Engineer: The target is CLUMA_CG019106, isoform A, from the midge Clunio marinus, and the binder is a nanobody.

Target sequence: MKSFIFILFVLLHIFNELEAQNCSRGRIPGIINVCRQTGRRNCVGVSSGNTCVNLNGGPFVSGFTSGNFQCTIHSDRGCRGRSERVTRIGSNRFSITPRSFRCPCV

Starting nanobody, the first incumbent: QVQLQESGGGLVQPGGSLRLSCAASGSFDDVLHVGWYRQAPGKQREPVAISLRSGSAVYAEPVKGRFTISRDNAQNKVYLQMNSLKPEDTAVYYCWLDGARSPSESWGQGTQVTVSS

The two are predicted to dock like this:
């Protein structure tokens, strides 16, 4: 029982590190800013490199990207449910309450 | 408006080290992220290291483990410690800043780093 759980934790950590290393050749995981107030106030930056990342610390209601690229936010964890595009111009009020997101390598 | 000025570039042998500094001045309303990009001759400008507002950092794969970004909030400076330098690190290094209310990026003028034997 303990060995199986330990192997699962190790595999999960290795998988996350490999996904974070998927950005190659002078690229980094794209950064999205998600904000707790409308109008881009009270923001935190989080990043993803073509991987789905779950959001914590919400609810987040507005946001924008840190660069000229598009991220997708999702209403459910694991990049499931309804989705909305988020760009540099951004959104002053999301149409969903995001629970996960994905950004490209940039 | 925020003005960025880099310093600390120069000529260094392979395996050597340099520390770049970026001094930021002007209005700092809603600064989110600060970092470094570089541009080698004939190549597109590429990201190197970015310090997020939260204090975490993201690095481009070629520099992971060799470069470290750090920040001095009291002096409004950001640093890039570059160790184990290689000829492929030769580029102009630009300080970069991103803000919330003005989604325009701010760029420094650049500092040359040349790694050559």
């Amino acid at each position: 029982m303990k060995s199986f759980i330990f192997i699962l934790f190790v595999l999960l950590h290795i998988f996350n590190e490999l996904e974070a290393q998927n950005c190659s050749r002078g690229r980094i995981p794209g950064i999205i800013n998600v904000c707790r107030q409308t109008g881009r106030r009270n923001c935190v930056g989080v990043s993803s490199g073509n991987t789905c990342v779950n959001l914590n610390g919400g609810p987040f209601v507005s946001g924008f990207t840190s660069g000229n690229f598009q991220c997708t936010i999702h209403s459910d964890r694991g990049c499931r449910g309804r989705s909305e595009r988020v760009t540099r111009i951004g959104s002053n009020r999301f149409s969903i309450t995001p629970r996960s997101f994905r950004c490209p390598c940039v | 408006q925020v003005q960025l000025q880099e310093s600390g570039g120069g000529l260094v042998q392979p395996g050597g080290s340099l520390r770049l500094s970026c001094a930021a001045s002007g209005s700092f309303d809603d600064v989110l992220h600060v970092g470094w990009y570089r541009q080698a001759p004939g190549k597109q400008r590429e990201p190197v290291a970015i310090s997020l507002r939260s204090g975490s950092a993201v690095y481009a794969e070629p520099v992971k483990g060799r470069f470290t970004i750090s920040r001095d909030n009291a002096q409004n400076k950001v640093y890039l410690q570059m160790n184990s330098l290689k000829p492929e690190d030769t580029a102009v290094y630009y300080c970069w800043l991103d803000g919330a209310r003005s989604p325009s990026e701010s760029w420094g003028q650049g500092t040359q780093v040349t790694v050559s034997s």

Structures and outcomes here are all computed: each effect is a structure prediction model's score for the interface, and no experiment has confirmed any of them.

The first mutant carries Ile50→Thr, in CDR2. How does it fare?

Analyst: It shows a large predicted loss, so the incumbent stays. Ile50 lies against the target's Ile28 and Ile31, a greasy patch. With Thr there, the model no longer settles on a confident placement of the binder. The likely reason is polarity: Thr is smaller and carries a hydroxyl where the target offers hydrocarbon.

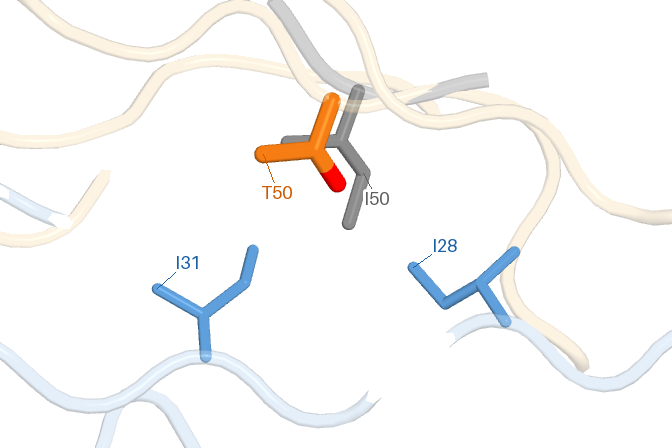
Close-up of the Ile50→Thr swap, with the old side chain in gray, the new one in orange and the target's Ile28 and Ile31 in blue. Dashes in these pictures mark polar contacts in a single prediction; only those that persist from model to model count as bonds in the text.

Engineer: Next, two swaps together in CDR3: Gly99→His/Ser102→Gly. What happens?

Analyst: A predicted gain, and this double mutant becomes the incumbent. Position 99 is only marginally in contact with the target's Phe64, both as Gly and as His. Ser102 has no lasting contact, whereas Gly102 makes a hydrogen bond from its backbone to the target's Arg40. That bond may contribute, but the swaps arrive together, so neither can be given the credit.

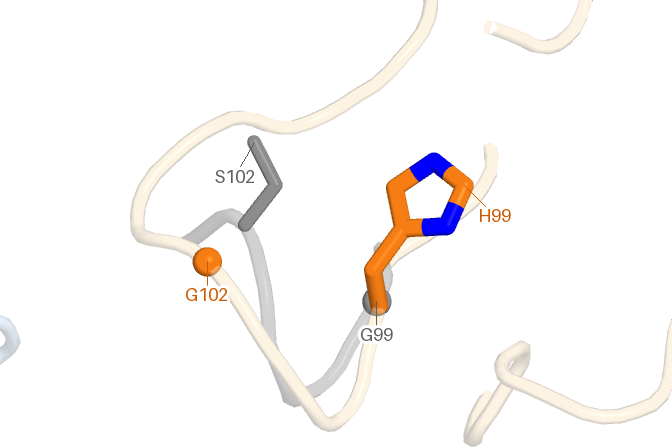
Close-up of the Gly99→His/Ser102→Gly swaps, with no target residue close enough to be drawn.

Engineer: Staying in CDR3, take Pro103→Ala on the new incumbent. Does it matter?

Analyst: The prediction is a draw, so the incumbent is kept. Pro103's backbone hydrogen-bonds to the target's Arg88, and Ala103 keeps only a marginal touch there. Val58's contact with Ile28 and Gly102's bond to Arg40 also drop out of the modelled interface. The contacts alone would suggest some harm, and they don't explain why the score holds steady.

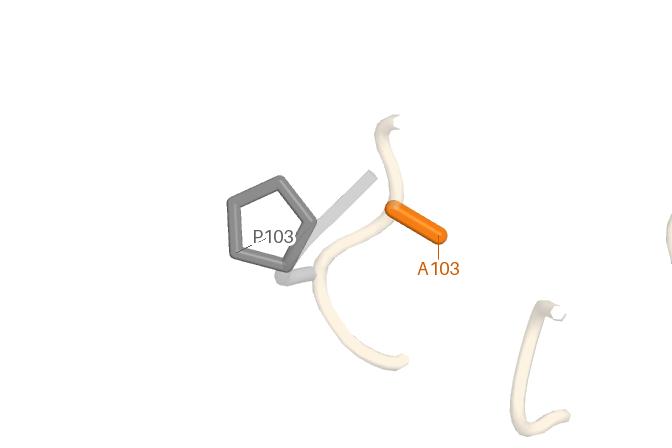
Close-up of the Pro103→Ala swap, the old binder laid onto the new pose, with no target residue close enough to be drawn.

Engineer: Ile50→Thr again, this time on the incumbent with His99 and Gly102. Does the new background change the result?

Analyst: No, it is a large predicted loss once more, and the incumbent stands. Ile50 still rests on the target's Ile28 and Ile31, and Thr again leaves the model without a pose it trusts. The same inference holds: a small polar side chain suits this greasy patch poorly, and the altered CDR3 doesn't compensate.

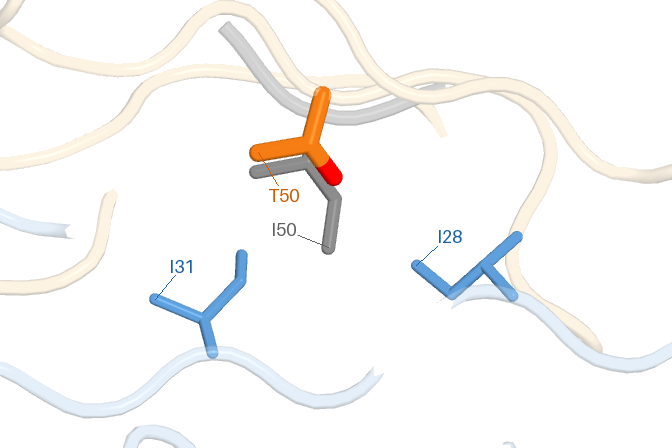
Close-up of the Ile50→Thr swap in the newer background, with the target's Ile28 and Ile31.

Engineer: Now Asp98→Asn, at the start of the CDR3 stretch. That removes a charge and changes little in size. What does the model say?

Analyst: Another large predicted loss; the incumbent is unchanged. Asp98 hydrogen-bonds to the target's Ser66, lies against it, and forms a salt bridge with Arg88. The Asn98 mutant has no confidently placed interface. Since Asn nearly matches Asp in size, the missing negative charge opposite Arg88 is the probable cause.

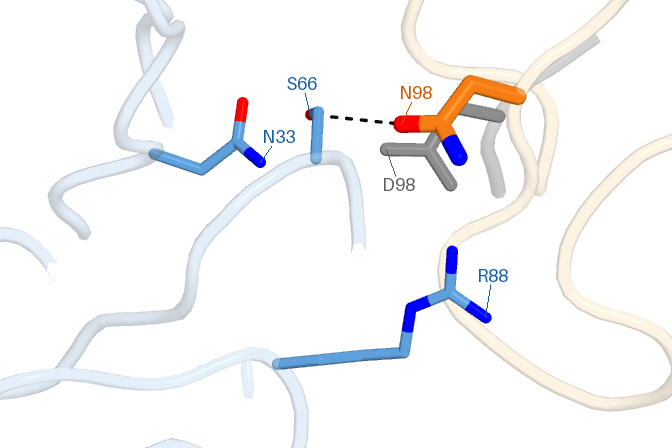
Close-up of the Asp98→Asn swap, with the target's Asn33, Ser66 and Arg88.

Engineer: Then a pair across two loops, Leu32→Ile in CDR1 and Leu52→Gly in CDR2: Leu32→Ile/Leu52→Gly. Where does it land?

Analyst: It takes a large predicted loss, and the incumbent carries on. Leu32 sits against the target's Asn33 and Phe64, and Leu52 against Ile31. Neither contact can be read with confidence in the mutant. Gly52 has no side chain to cover Ile31, which may well hurt, but the pair doesn't reveal how much of the damage belongs to each swap.

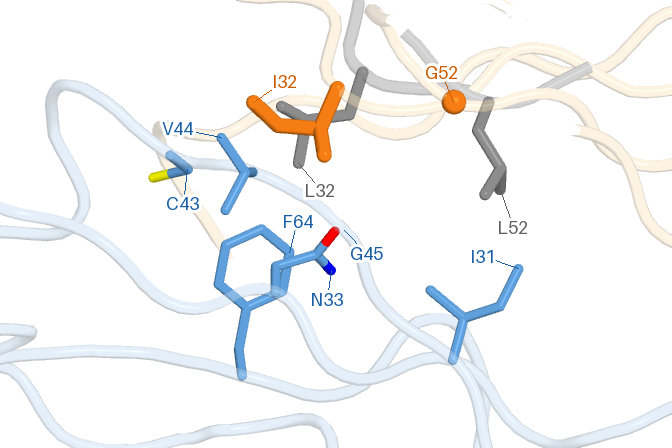
Close-up of the Leu32→Ile/Leu52→Gly swaps, with the target's Ile31, Asn33, Cys43, Val44, Gly45 and Phe64.

Engineer: His33→Lys, also in CDR1?

Analyst: The model gives a large predicted loss, so nothing is carried forward. The binder's His33 packs against the target's Ile31 and hydrogen-bonds to its Asn33. With Lys, the predicted complex becomes too uncertain to assign contacts. Lys swaps an aromatic ring for a flexible chain with a full positive charge, a plausible mismatch beside Ile31.

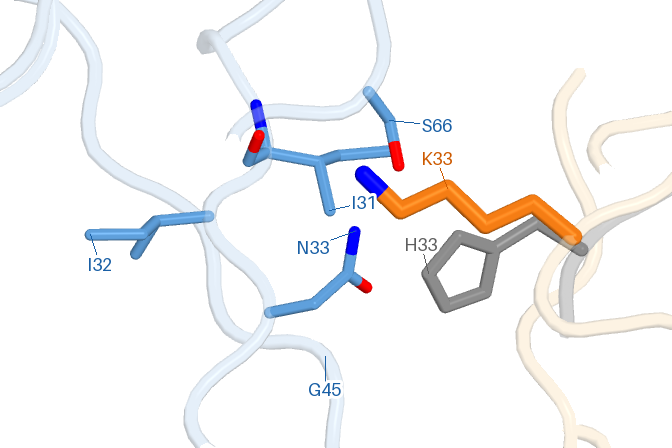
Close-up of the His33→Lys swap, the variant laid onto the earlier design's pose, with the target's Ile31, Ile32, Asn33, Gly45 and Ser66.

Engineer: Back to position 98, with the charge reversed: Asp98→Lys. Result?

Analyst: Here too the predicted loss is large, and the incumbent remains. Asp98 offers a negative charge to the target's Arg88 as well as its contacts with Ser66. Lys98 would set positive against positive, and the model finds no dependable pose. Repulsion is the natural inference, in keeping with the result for the neutral Asn.

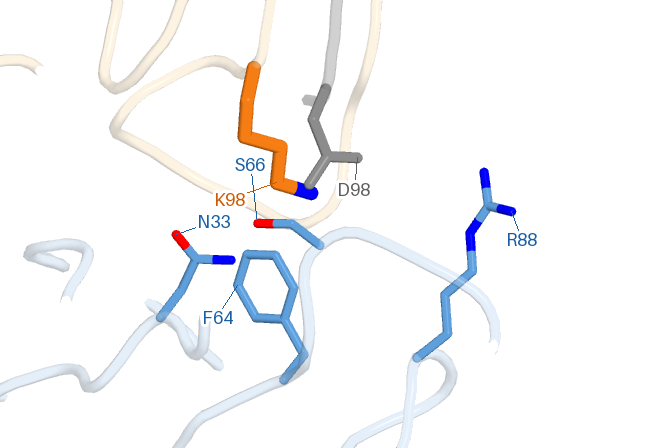
Close-up of the Asp98→Lys swap, with the target's Asn33, Phe64, Ser66 and Arg88.

Engineer: And Asp98→His, which brings a ring to the same place?

Analyst: A predicted loss, though a smaller one than Asn or Lys brings; the incumbent holds. His98 keeps the hydrogen bond and packing at the target's Ser66 and adds contact with Phe64. What it lacks is Asp98's salt bridge to Arg88. The binder's Glu105 picks up a salt bridge to that arginine instead, while Gly102's backbone bond to Arg40 disappears. Apparently the substitute charge doesn't fully make up for an acid at 98 itself.

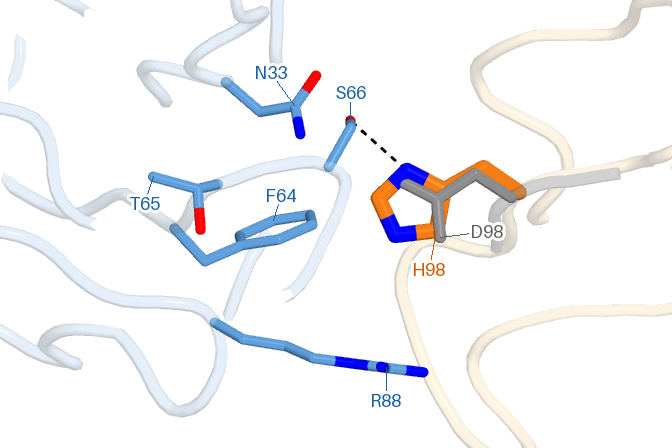
Close-up of the Asp98→His swap, with the target's Asn33, Phe64, Thr65, Ser66 and Arg88.

Engineer: Position 50 again, but with a greasy replacement of equal size: Ile50→Leu. How does that compare?

Analyst: It is a predicted loss, plain rather than large, and the incumbent stays in place. Leu50 still packs on the target's Ile28 but gives up Ile31. In CDR3, the backbone bonds of Gly102 to Arg40 and Pro103 to Arg88 vanish, while Ala100's backbone gains one to Arg40. Leu is as greasy as Ile, so the side chain's shape probably matters here as well as its polarity.

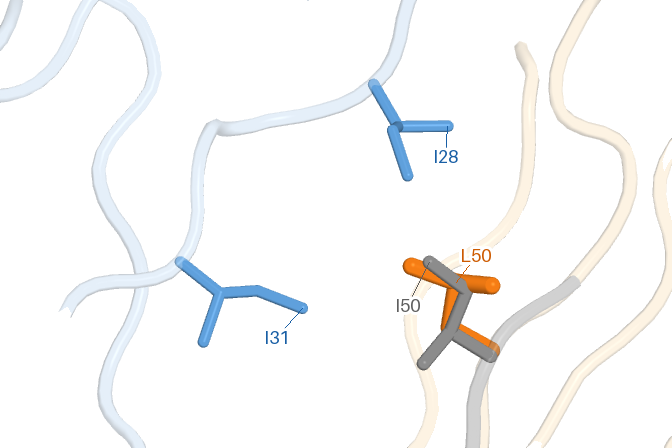
Close-up of the Ile50→Leu swap, with the target's Ile28 and Ile31.

Engineer: Gly102→Leu puts a large side chain into CDR3. What follows?

Analyst: A predicted loss follows, and the incumbent keeps Gly102. Its backbone bond to the target's Arg40 shrinks to a marginal touch by Leu102, although Ala100's backbone now bonds to that arginine. Elsewhere, His33 loses its packing on Ile31, Pro62 its packing on Arg25, and Pro103 its bond to Arg88. The added bulk may be what unsettles the fit.

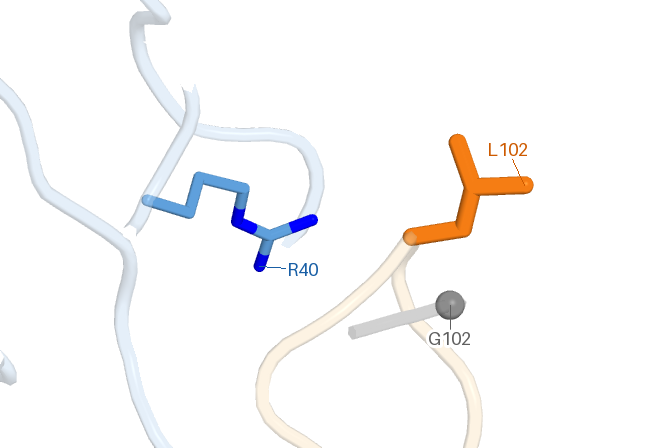
Close-up of the Gly102→Leu swap, with the target's Arg40.

Engineer: Two more CDR3 swaps at once, His99→Met/Ala100→Trp. Does a big aromatic side chain help?

Analyst: Not by this prediction, which is a loss; the incumbent stays. Trp100 packs on the target's Arg40 and Arg41, where Ala100 has only slight contact with Arg40 and Phe64. Met99 gives up His99's marginal touch on Phe64, and Pro103's bond to Arg88 goes. The contacts don't clearly explain the loss, and the pairing leaves open which swap is responsible.

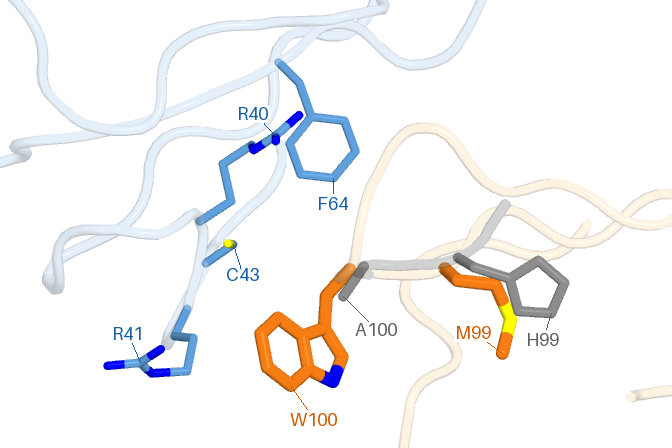
Close-up of the His99→Met/Ala100→Trp swaps, with the target's Arg40, Arg41, Cys43 and Phe64.

Engineer: Next is Ile50→Thr/Arg101→Ile, which also removes a positive charge from CDR3. What is the outcome?

Analyst: The predicted loss is large, and the incumbent survives. Arg101 sits near the target's Arg41, like charge facing like, so removing it might seem useful. Yet the mutant has no trustworthy pose. Thr50 alone gives the same size of loss in both backgrounds, enough to account for this one, so the pair says little about Ile101.

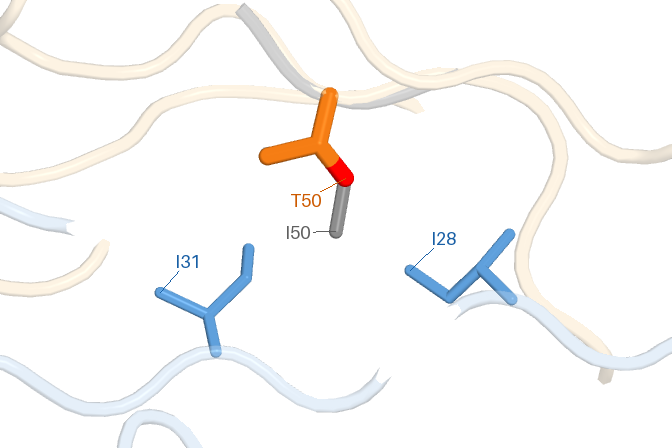
Close-up of the Ile50→Thr swap from this double mutant, laid onto the earlier design's pose, with the target's Ile28 and Ile31.

Engineer: Ala100→Leu/Pro103→Gly, again both in CDR3?

Analyst: That pair brings a large predicted loss, so it is dropped. Leu100 makes only slight contact with the target's Arg40, Cys43 and Phe64, not much more than Ala100 does. Gly103 trades Pro103's backbone bond to Arg88 for a marginal touch, and Gly102's bond to Arg40 is lost. Ala103 loses those same two bonds at no predicted cost, so the contacts don't explain this drop, and the blame can't be divided.

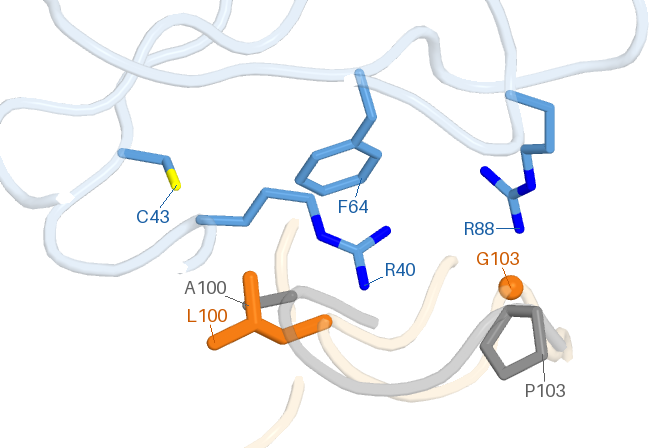
Close-up of the Ala100→Leu/Pro103→Gly swaps, with the target's Arg40, Cys43, Phe64 and Arg88.

Engineer: In CDR1, Leu32→Ser on its own. What does it do?

Analyst: It causes a large predicted loss; the incumbent retains Leu32. That leucine covers the target's Phe64 and touches Asn33. Ser is short and polar, and the mutant's interface can't be modelled with confidence. Losing greasy bulk beside Phe64 is the likeliest reason.

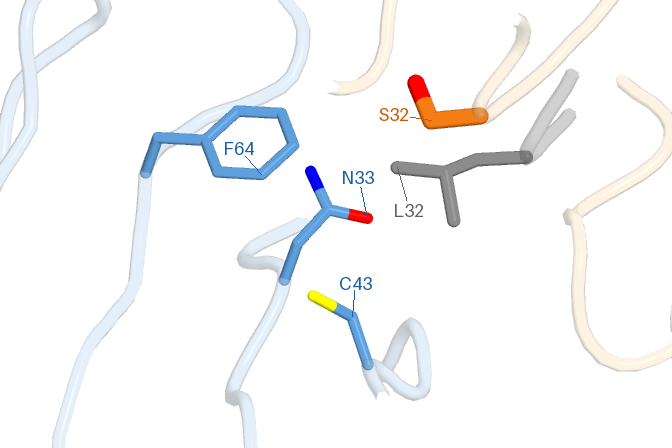
Close-up of the Leu32→Ser swap, with the target's Asn33, Cys43 and Phe64.

Engineer: And the neighbors together, Leu32→Ala/His33→Arg?

Analyst: Again the predicted loss is large, with the incumbent untouched. Leu32's contacts with the target's Asn33 and Phe64, and His33's with Ile31 and Asn33, can no longer be placed reliably. Ala32 is too small to fill leucine's space, and Arg33 adds a positive charge as Lys33 does. Either could be harmful; this mutant can't separate them.

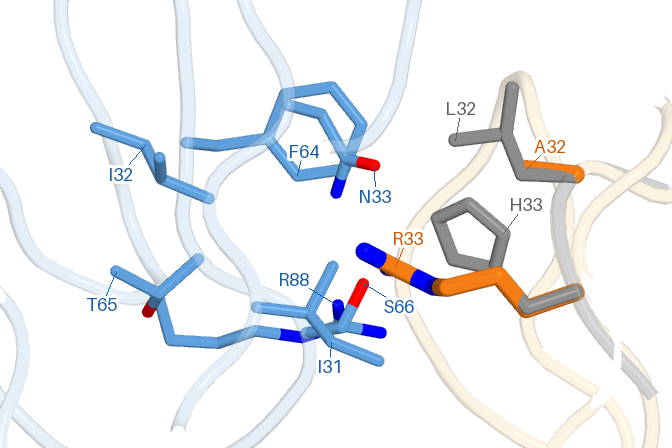
Close-up of the Leu32→Ala/His33→Arg swaps, the variant laid onto the earlier design's pose, with the target's Ile31, Ile32, Asn33, Phe64, Thr65, Ser66 and Arg88.

Engineer: Leu32→Val is a milder trim. How does it score?

Analyst: As a predicted loss, but a lesser one than Ser gives; the incumbent continues. Val32 stays on the target's Phe64 and loses Asn33. The backbone bonds from Gly102 to Arg40 and Pro103 to Arg88 also go. Staying greasy seems to preserve part of the fit, while the shorter side chain reaches less of the target.

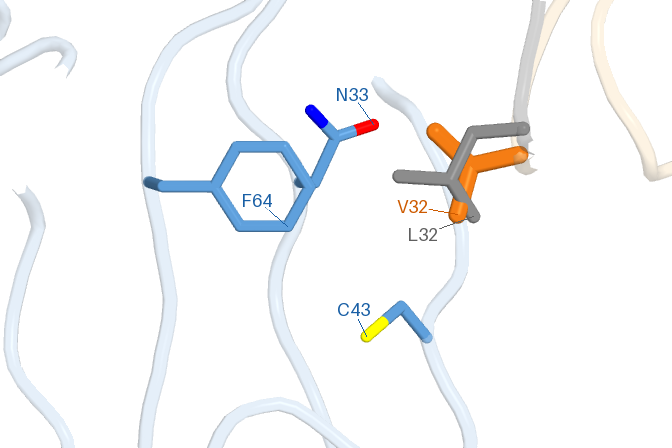
Close-up of the Leu32→Val swap, with the target's Asn33, Cys43 and Phe64.

Engineer: Then the opposite direction, Leu32→Tyr, larger and aromatic?

Analyst: This is a large predicted loss, and the incumbent stays. Tyr32 leaves no confident pose in which to look for leucine's contacts with the target's Asn33 and Phe64. The space probably suits a side chain of leucine's size, and Tyr is both bulkier and more polar.

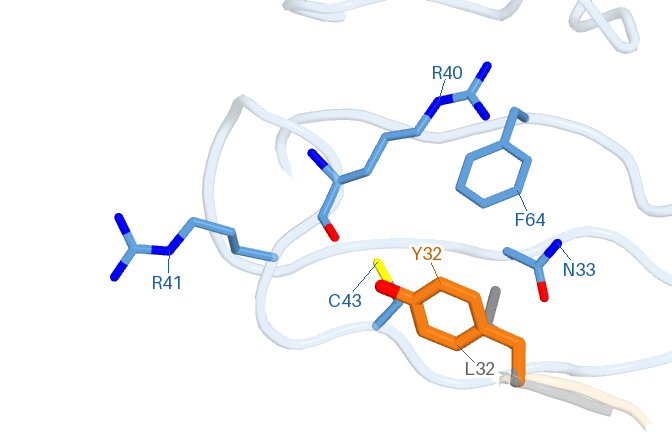
Close-up of the Leu32→Tyr swap, the variant laid onto the earlier design's pose, with the target's Asn33, Arg40, Arg41, Cys43 and Phe64.

Engineer: In CDR2, Val58→Ile adds a single carbon. Does so small a change register?

Analyst: It does, as a large predicted gain, and this mutant becomes the incumbent. Val58 packs on the target's Ile28 and Pro29; Ile58 keeps both and reaches Ile31 too. Ala100's backbone gains a bond to Arg40, while Pro103's to Arg88 is lost. The extra greasy contact is the likely source of the gain.

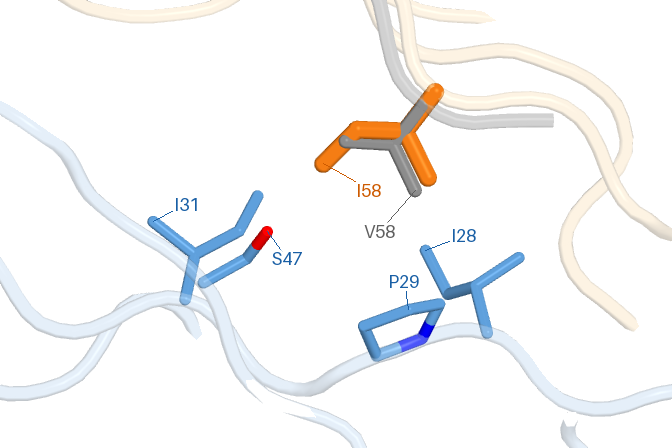
Close-up of the Val58→Ile swap, with the target's Ile28, Pro29, Ile31 and Ser47.

Engineer: Which design is best overall, and how does it differ from the start?

Analyst: The Val58→Ile mutant is the best overall, with a large predicted gain over the starting design. It carries three swaps: Val58→Ile, Gly99→His and Ser102→Gly.

Final sequence: QVQLQESGGGLVQPGGSLRLSCAASGSFDDVLHVGWYRQAPGKQREPVAISLRSGSAIYAEPVKGRFTISRDNAQNKVYLQMNSLKPEDTAVYYCWLDHARGPSESWGQGTQVTVSS

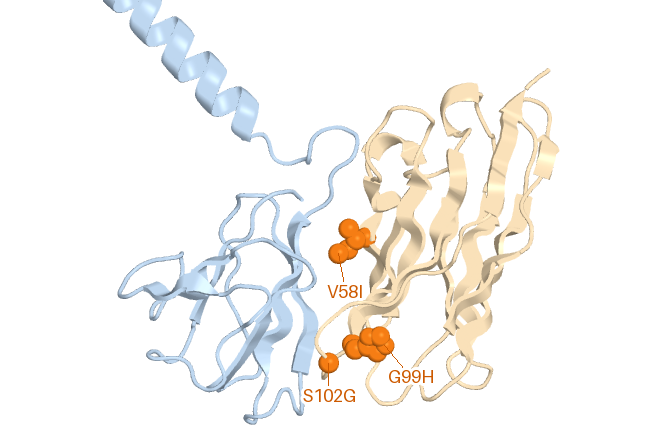
The whole final complex, with the target in pale blue, the binder in pale orange and the side chains that differ from the start as orange spheres.

Engineer: What does this target want from a binder?

Analyst: The predictions favor a greasy CDR2 surface over the target's Ile28, Pro29 and Ile31. Position 50 wants Ile: Leu is worse and Thr much worse. Position 58 prefers Ile to Val. Leu52 also covers Ile31, but it is tested only alongside another swap, so its own weight is uncertain.

In CDR1, position 32 favors Leu against Phe64 and Asn33. Val is a partial substitute, while Ser and Tyr fare far worse. Position 33 favors His; Lys is strongly disfavored, and Arg fails only in a pair.

At 98, the predictions favor Asp, whose negative charge meets Arg88 while it also contacts Ser66. Asn, Lys and His all lose ground, His the least.

The rest of CDR3 is less clear. His99 and Gly102 help as a pair, and Leu at 102 is unfavorable. Pro103 tolerates Ala, while the swaps tried at 100 come only in losing pairs. Contact with the target's Arg40 and Arg41 isn't enough by itself, as the mutant with Trp100 shows. What to avoid, then, is polarity at 50, a lost or reversed charge at 98, and a side chain at 32 that is polar or the wrong size.